# Recognizing a Head Decoration Protein with a Minibinder

The site on this head decoration protein from Deferribacterales poses a problem of mixed chemistry. An exposed strand edge offers backbone groups in need of hydrogen-bond partners, while the surface around it mingles nonpolar side chains with threonines and negatively charged aspartates. A binder has to cover the nonpolar parts and compensate each polar group that it strips of water.

All structures and binding effects described here are computed, and none is measured.

Target sequence: MATVNGIIGHQTVTDKSVIDDRHPAVIRFKQFKADNGTIPAGEIVALDANGYVVSYDPASAATEATPVGVCIMDTDTSKDTIGNVVVHGTVIGKNLLTNGTASKPEETAALEANTLIWSF

Starting sequence of the 70-residue minibinder: MSEADLKRLRRRYVARNPRARRVYRPEAEFNLYRDADGRPYYEMILLEDYRVYFDLQGNVLDVEEPAAFR

Predicted structure:
Amino acid sequence: MATVNGIIGHQTVTDKSVIDDRHPAVIRFKQFKADNGTIPAGEIVALDANGYVVSYDPASAATEATPVGVCIMDTDTSKDTIGNVVVHGTVIGKNLLTNGTASKPEETAALEANTLIWSF
Amino acid sequence: MSEADLKRLRRRYVARNPRARRVYRPEAEFNLYRDADGRPYYEMILLEDYRVYFDLQGNVLDVEEPAAFR
């Protein structure tokens, strides 16, 4: 779309890099649990009892302890619940998060054991 | 629009448009323009010159896909 007035503003928006280029990523649209804070790019995610995306919780006795993928864009669930999750491929291991903090080796291993994602 | 609003526009567009996932990267540029009637609109630029145009309400006005997508 062309304009007669030129650019009147410019912004760059940035998310943390998550996808590793060794393998093409399979990214799925997912519904996130509403009013559950901001799920950051890099967060290992799981499903709650209703099938909504939540942060992986290794201490849970329920479905939240089983990783299903990795969130790739900061998702503010108070604004809307539409998000993007990589479910297959390779990710940048040093950028993975568990509850907002750099993932421990056992948490990365849980991701790899339960999904078709490998971290590098 | 705020940075958070622009991040939300990108997130929603990528979620709903599988072709946009092929040109996703962590960064996106947004340019603000005015049309001939003075109405503002955004141009979101993805990889490979894939461009999406939004009004200030977040409605998609137009999409320019590079030839490599045909």
């Amino acid at each position: 779309m062309a304009t007669v007035n030129g650019i009147i503003g410019h912004q760059t928006v940035t998310d943390k890099s998550v996808i590793d280029d060794r393998h093409p990523a399979v990214i799925r649209f997912k519904q996130f649990k509403a009013d559950n804070g901001t799920i950051p790019a890099g967060e290992i995610v799981a499903l709650d009892a209703n099938g909504y995306v939540v942060s992986y919780d290794p201490a849970s006795a329920a479905t939240e302890a089983t990783p299903v993928g990795v969130c790739i864009m900061d998702t503010d669930t108070s604004k809307d619940t539409i998000g993007n999750v990589v479910v297959h491929g390779t990710v940048i291991g040093k950028n993975l998060l568990t509850n907002g903090t750099a993932s421990k080796p056992e948490e990365t291993a849980a991701l790899e054991a339960n999904t078709l994602i490998w971290s590098f | 629009m705020s940075e958070a609003d622009l991040k939300r526009l990108r997130r929603r567009y990528v979620a709903r448009n599988p072709r946009a996932r092929r040109v996703y990267r962590p960064e996106a540029e947004f340019n603000l323009y005015r049309d001939a009637d003075g109405r503002p609109y955004y141009e979101m630029i993805l990889l490979e010159d894939y461009r999406v145009y939004f009004d200030l309400q977040g409605n998609v006005l137009d999409v320019e896909e590079p030839a490599a997508f045909r």

In the starting model, the binder's first strand pairs with the target's backbone from I8 to V13. Its first helix presents lysine and arginine to target D15, D74 and D80, and a loop sets binder Y24 against target I19, I72 and M73. Each round alters the current lead, meaning the best design so far, and is judged against it.

## Round 1: L6E and E27L

Together, L6E and E27L are predicted to destabilize the complex severely, so the starting design remains the current lead. Binder L6, on the first helix, rests against target Q11 and V13, while E27, on the first strand, lies against target T14. The variant cannot be placed reliably, which leaves its contacts unknown. A carboxylate beside the nonpolar V13 is a plausible liability, but the two changes cannot be separated.

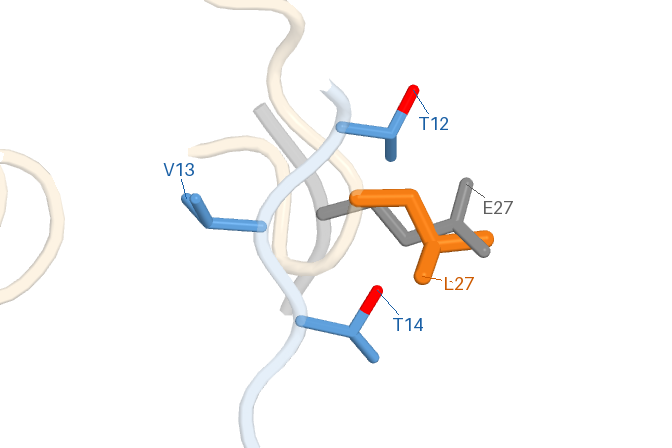
E27L near target T12, V13 and T14, with the variant laid onto the earlier design's pose, the old side chain gray, the new one orange and target residues blue. Only one of the repeated predictions is pictured each time, with dashes for its possible hydrogen bonds; the text follows the consensus of the predictions, so the two can differ.

## Round 2: N31D and Y41F

For N31D with Y41F, the computed consequence is that binding improves, and both changes pass into the current lead. On the first strand, D31 keeps the asparagine's contact with target I7 and its hydrogen bond to target H10. On the second strand, removing the hydroxyl at position 41 costs a hydrogen bond to the backbone of target A2, but the ring now meets target T3 as well as M1.

Binder R34 also shifts its backbone hydrogen bond from target T3 to V4, and binder K7 releases the backbone of target T14. Aspartate may partner histidine better, or phenylalanine may seat the target's N-terminus better, but neither change can claim the gain alone.

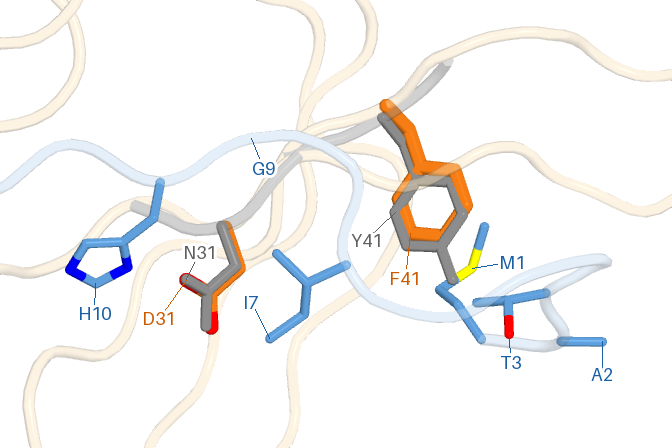
N31D and Y41F with target M1, A2, T3, I7, G9 and H10.

## Round 3: L32V

Introducing L32V lowers the binder's predicted affinity, and the change is dropped. At this first-strand position, both leucine and valine lie against target I8 and G9 and pair with their backbone, so the contacts do not explain the loss. Valine generally suits strands, but its shorter reach may cover this surface less well.

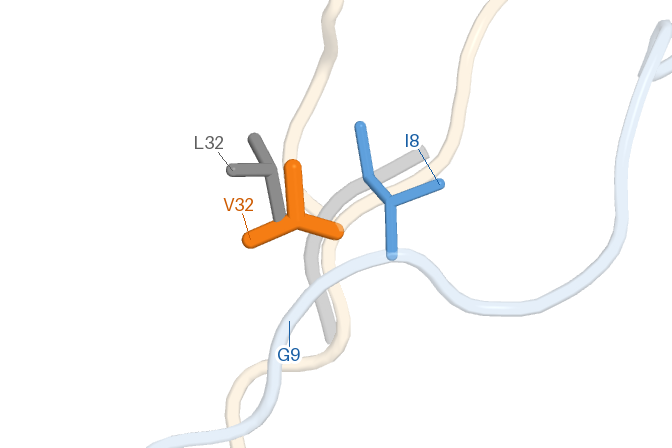
L32V beside target I8 and G9.

## Round 4: R11V and E27D

In silico, the affinity of the variant with R11V and E27D declines relative to the current lead, which stands. Binder R11 extends from the first helix along target M73, T75 and G83, hydrogen-bonds to the backbone of D74 and I82, and forms a salt bridge with D80. Valine retains only the M73 contact and a backbone hydrogen bond to target N84. D27 still touches target T14.

Nearby, binder R8 gains a salt bridge with target D76 and contact with K79, and binder R10 reaches target M73, while binder Y24 leaves target I27. The lost arginine contacts are conspicuous, but a paired change cannot show that they cause the decline.

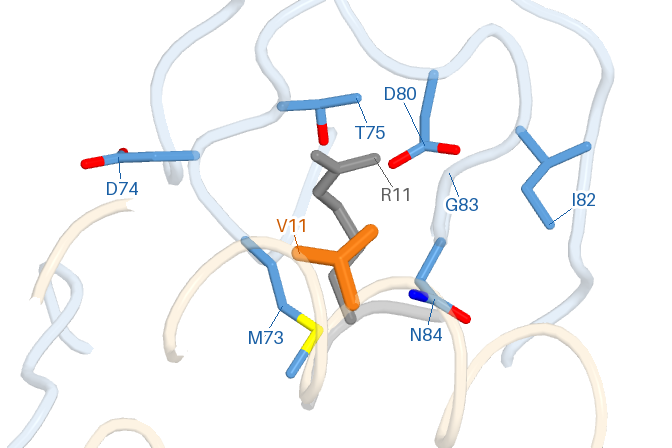
R11V among target M73, D74, T75, D80, I82, G83 and N84.

## Round 5: A28L

Once A28L is in place, the binder is expected to hold the target far more loosely, so alanine stays. Binder A28 pairs with target V13 through backbone hydrogen bonds, which require the strands to approach closely. The leucine variant yields no dependable model of the complex. A reasonable inference is that its bulk finds no room and disturbs the pairing.

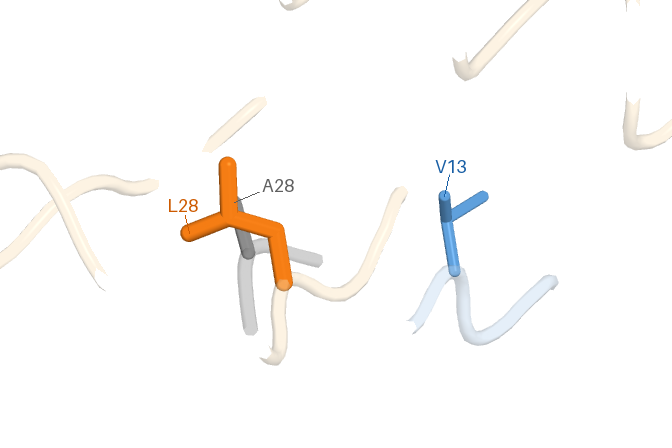
A28L next to target V13.

## Round 6: D35M

The predicted effect of D35M on binding is unfavorable, and the current lead keeps its aspartate. Binder D35, on the first strand, only grazes target A2, T3 and V4. Methionine settles against target M1, as does binder L61, and binder A36 gains a backbone hydrogen bond with target A2. These gains do not account for the result, though pinning down a chain terminus may cost more than it returns.

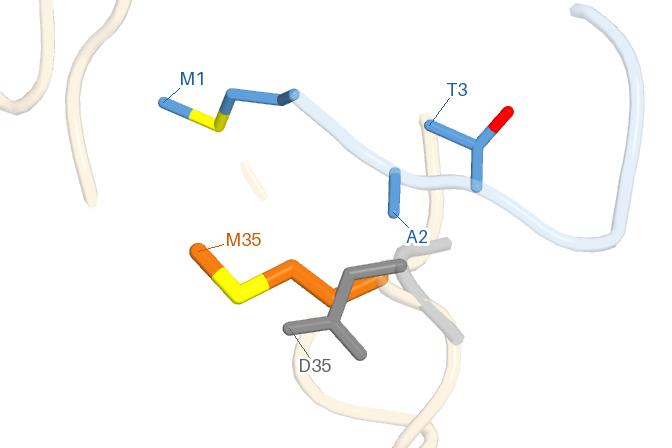
D35M near target M1, A2 and T3.

## Round 7: R12N

R12N greatly destabilizes the modelled complex and is set aside. Binder R12, on the first helix, lies against target D80 and forms a salt bridge with it. The shorter, neutral asparagine offers a hydrogen bond instead and touches target I82.

Binder K7 also trades its salt bridge with target D15 for a hydrogen bond to the T14 backbone. Binder R11 loses its bond to target I82, which binder R16 now touches, and binder Y24 leaves target I27. Weaker charge pairing with this acidic surface is a likely cause of the loss.

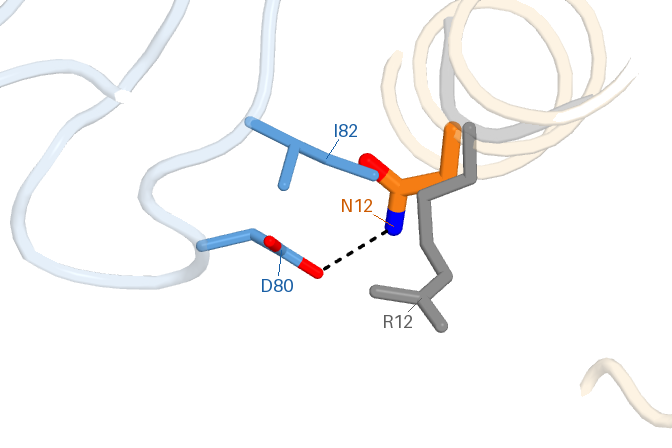
R12N with target D80 and I82.

## Round 8: E27S

With E27S, predicted binding improves, and the variant becomes the current lead. Glutamate merely leans on target T14, whereas serine keeps that contact and adds a hydrogen bond. Binder R10 also comes against target M73. A short hydroxyl side chain seems well matched to a threonine on the neighboring strand, and removing negative charge near an acidic surface may help too.

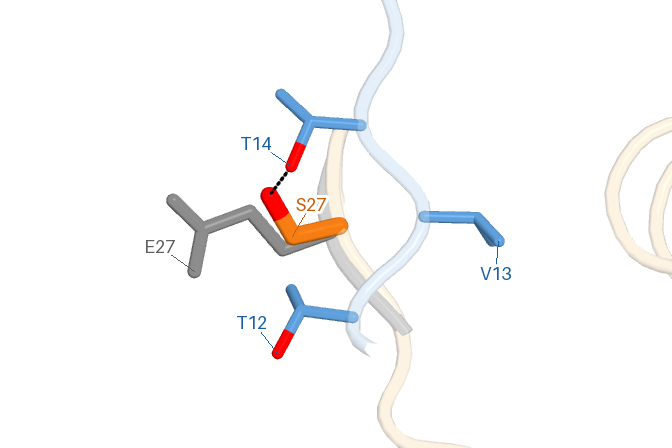
E27S across from target T12, V13 and T14.

## Round 9: Y24I

Introducing Y24I keeps the computed affinity about the same, and the current lead retains tyrosine. In the binder's loop, Y24 spans target I19, I27, I72 and M73 and hydrogen-bonds to the I72 backbone. Isoleucine reaches only M73, with which binder R10 loses contact. The contacts do not explain this tolerance, but it suggests that the tyrosine contributes less than its footprint implies.

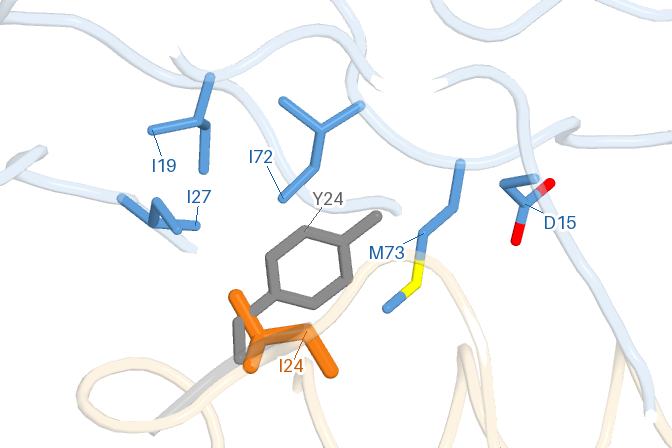
Y24I amid target D15, I19, I27, I72 and M73.

## Round 10: R21H and F41Y

In silico, R21H with F41Y brings affinity far below that of the current lead, and neither is kept. Binder R21, on the second helix, lies against target I27 and hydrogen-bonds to its backbone, while binder F41 covers target M1 and T3. No trustworthy arrangement emerges for the variant. Since the starting design docks with Y41, suspicion falls on histidine, which may be too short to reach that backbone, although its effect is not isolated.

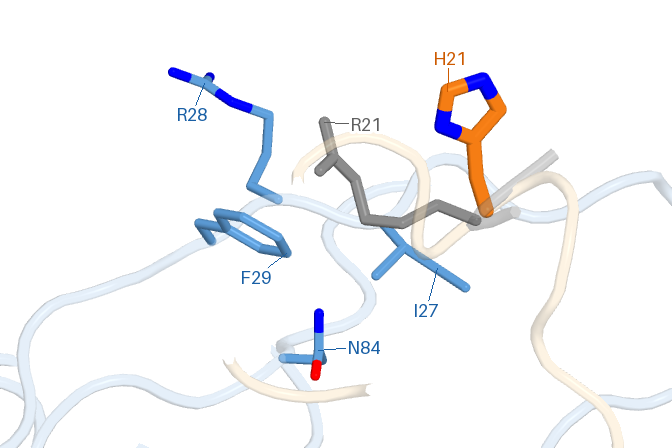
R21H near target I27, R28, F29 and N84.

## Round 11: V14F and S27E

Once it carries V14F and S27E, the binder is predicted to bind far more loosely, so the current lead stands. On the first helix, F14 touches target M73 just as valine does, while glutamate at position 27 forfeits the hydrogen bond to target T14. Binder R8 and R10 lose contact with target D80 and M73, respectively, and binder A15 meets target I82. Undoing the gain of round 8 probably explains some of the fall, and the large ring may add crowding near M73.

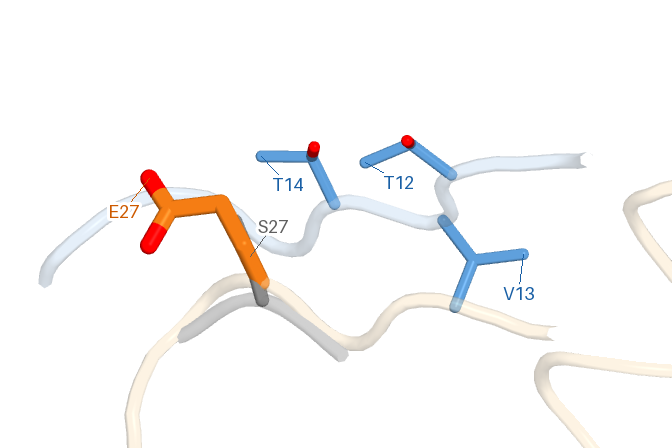
S27E alongside target T12, V13 and T14.

## Round 12: P26I

The computed effect of P26I is strongly unfavorable, and proline is retained. Binder P26, in the loop just before the first strand, shares a backbone hydrogen bond with target D15 and rests on S17. The variant's position on the target is too uncertain to interpret. Proline restricts backbone rotation, so it may preorganize the entry to the strand in a way that isoleucine cannot.

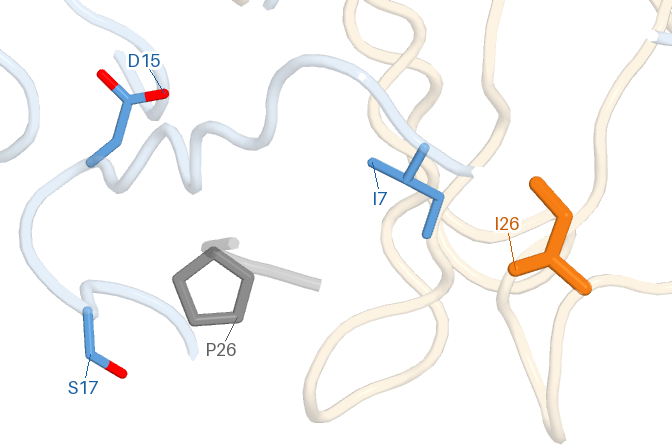
P26I near target I7, D15 and S17, with the variant laid onto the earlier design's pose.

## Round 13: R11V

R11V alone leaves the predicted stability of the complex essentially unchanged, and the current lead keeps arginine. Valine again holds target M73 and N84 while giving up the other contacts, including the D80 salt bridge. Binder V14 and A15 gain contact with target N84 and I82, respectively, and binder R8 and R12 lie less closely against target D80.

Perhaps the arginine's polar bonds only just repay the cost of desolvating it. The result points toward E27D as the liability in round 4, though that change is never tested alone.

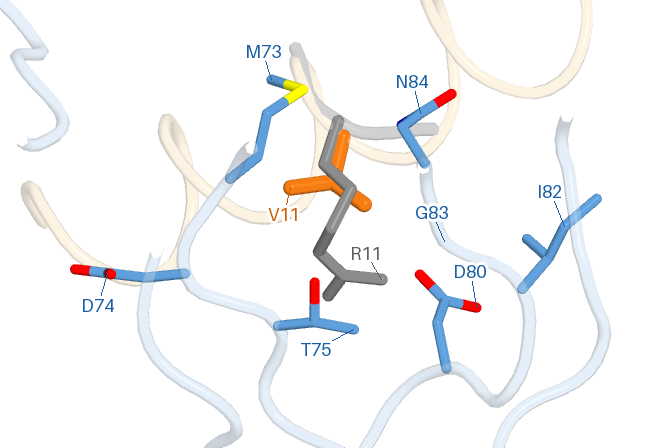
R11V with target M73, D74, T75, D80, I82, G83 and N84.

## Round 14: D31I

With D31I, modelled binding holds at about the same level, and aspartate stays in the current lead. Isoleucine keeps the contact with target I7 and replaces the hydrogen bond to target H10 with nonpolar packing. Binder R34 moves its backbone hydrogen bond from target V4 to G6, and binder Y33 leaves target T3 and G6. Histidine offers both polar nitrogens and a flat ring, which may let either kind of partner serve.

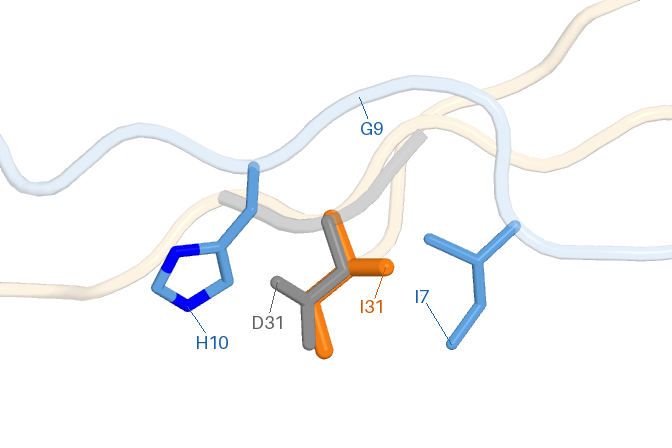
D31I beside target I7, G9 and H10.

## Round 15: Y24W

Introducing Y24W sharply lowers the expected affinity, and the change is discarded. Tyrosine fits among target I19, I27, I72 and M73 and bonds to the I72 backbone, whereas the tryptophan variant finds no convincing placement. Because isoleucine is tolerated without that hydrogen bond, the size or shape of the indole is the likelier problem.

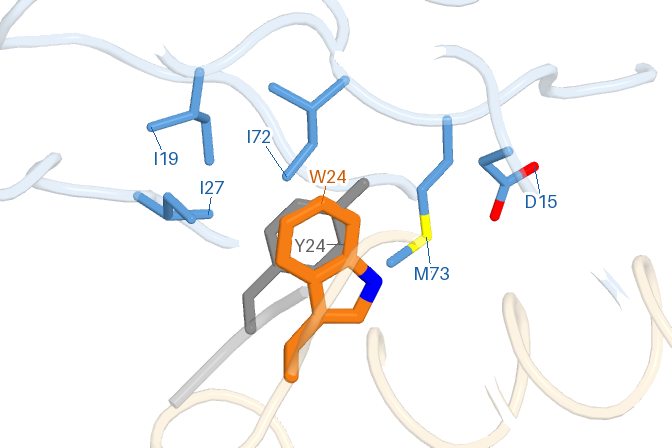
Y24W among target D15, I19, I27, I72 and M73.

## Round 16: E3L

In silico, the affinity of the E3L variant improves over the current lead, which it replaces. Near the start of the first helix, glutamate scarcely reaches target Q11, T12 and V13, while leucine rests against Q11. Binder R10 gains contact with target V13, although binder K7 loses its salt bridge with target D15. Leucine favors helices and may extend the nonpolar cover over the target's strand without the cost of desolvating a charge.

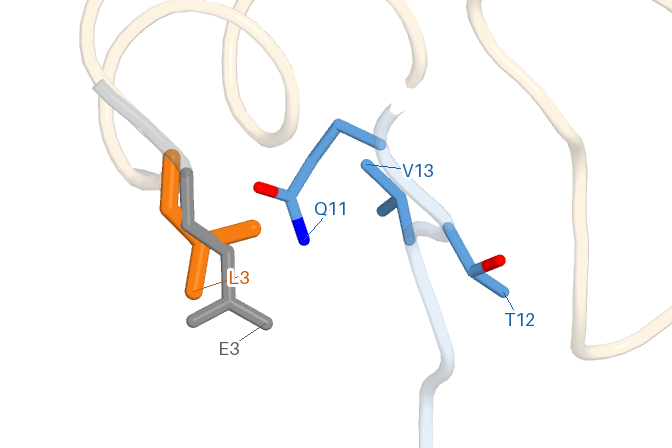
E3L near target Q11, T12 and V13.

## Round 17: A15M and L32Q

Once A15M and L32Q are made, the binder is predicted to hold the target much more loosely, and neither is carried forward. Binder A15, on the first helix, sits against target F29 and has a backbone hydrogen bond to target N84, while binder L32 covers target I8 and G9. The variant gives no reliable complex to inspect. Methionine may crowd F29, glutamine may be too polar for I8, or both may contribute.

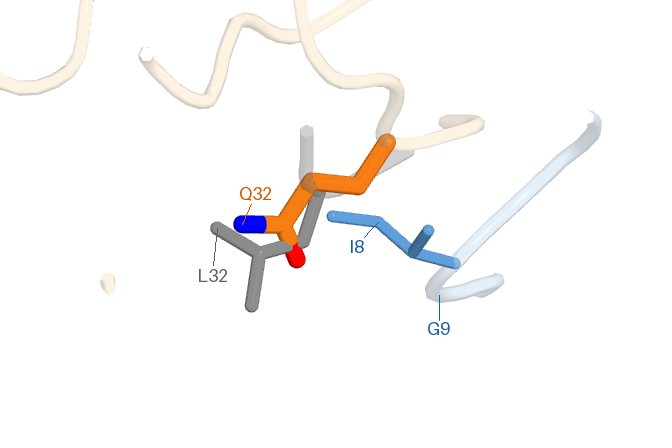
L32Q next to target I8 and G9.

## The resulting design

The best design overall is the one from round 16, carrying E3L, E27S, N31D and Y41F. It is predicted to bind far better than the starting design, and its interface is modelled with confidence.

Final sequence: MSLADLKRLRRRYVARNPRARRVYRPSAEFDLYRDADGRPFYEMILLEDYRVYFDLQGNVLDVEEPAAFR

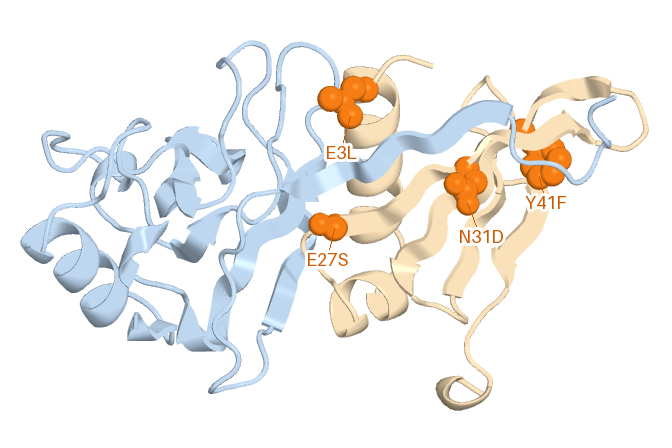
The whole final complex, with the target pale blue, the binder pale orange and the side chains that differ from the start as orange spheres.

## What this target asks of a binder

The predictions favor a binder strand paired closely with the target's strand edge. That means proline at binder position 26, serine at 27 to hydrogen-bond with target T14, a small residue at 28, and leucine rather than valine at 32. Position 31 accepts aspartate or isoleucine, and the evidence for phenylalanine at 41 comes from its pairing with D31.

On the first helix, they favor leucine at 3 against target Q11 and arginine at 12 opposite target D80, whereas position 11 accepts valine despite its arginine's extensive contacts. Loop position 24 takes tyrosine or isoleucine against the nonpolar patch around target M73. Keeping binder L6, V14, A15 and R21 is prudent, though the evidence comes only from paired changes.

The predictions argue against added bulk at 24 or 28, loss of the proline at 26 or the positive charge at 12, and methionine at 35. Acidic residues at 27 also appear less suitable than serine. In these models, fit and well-placed charge are better guides than the sheer extent of contact.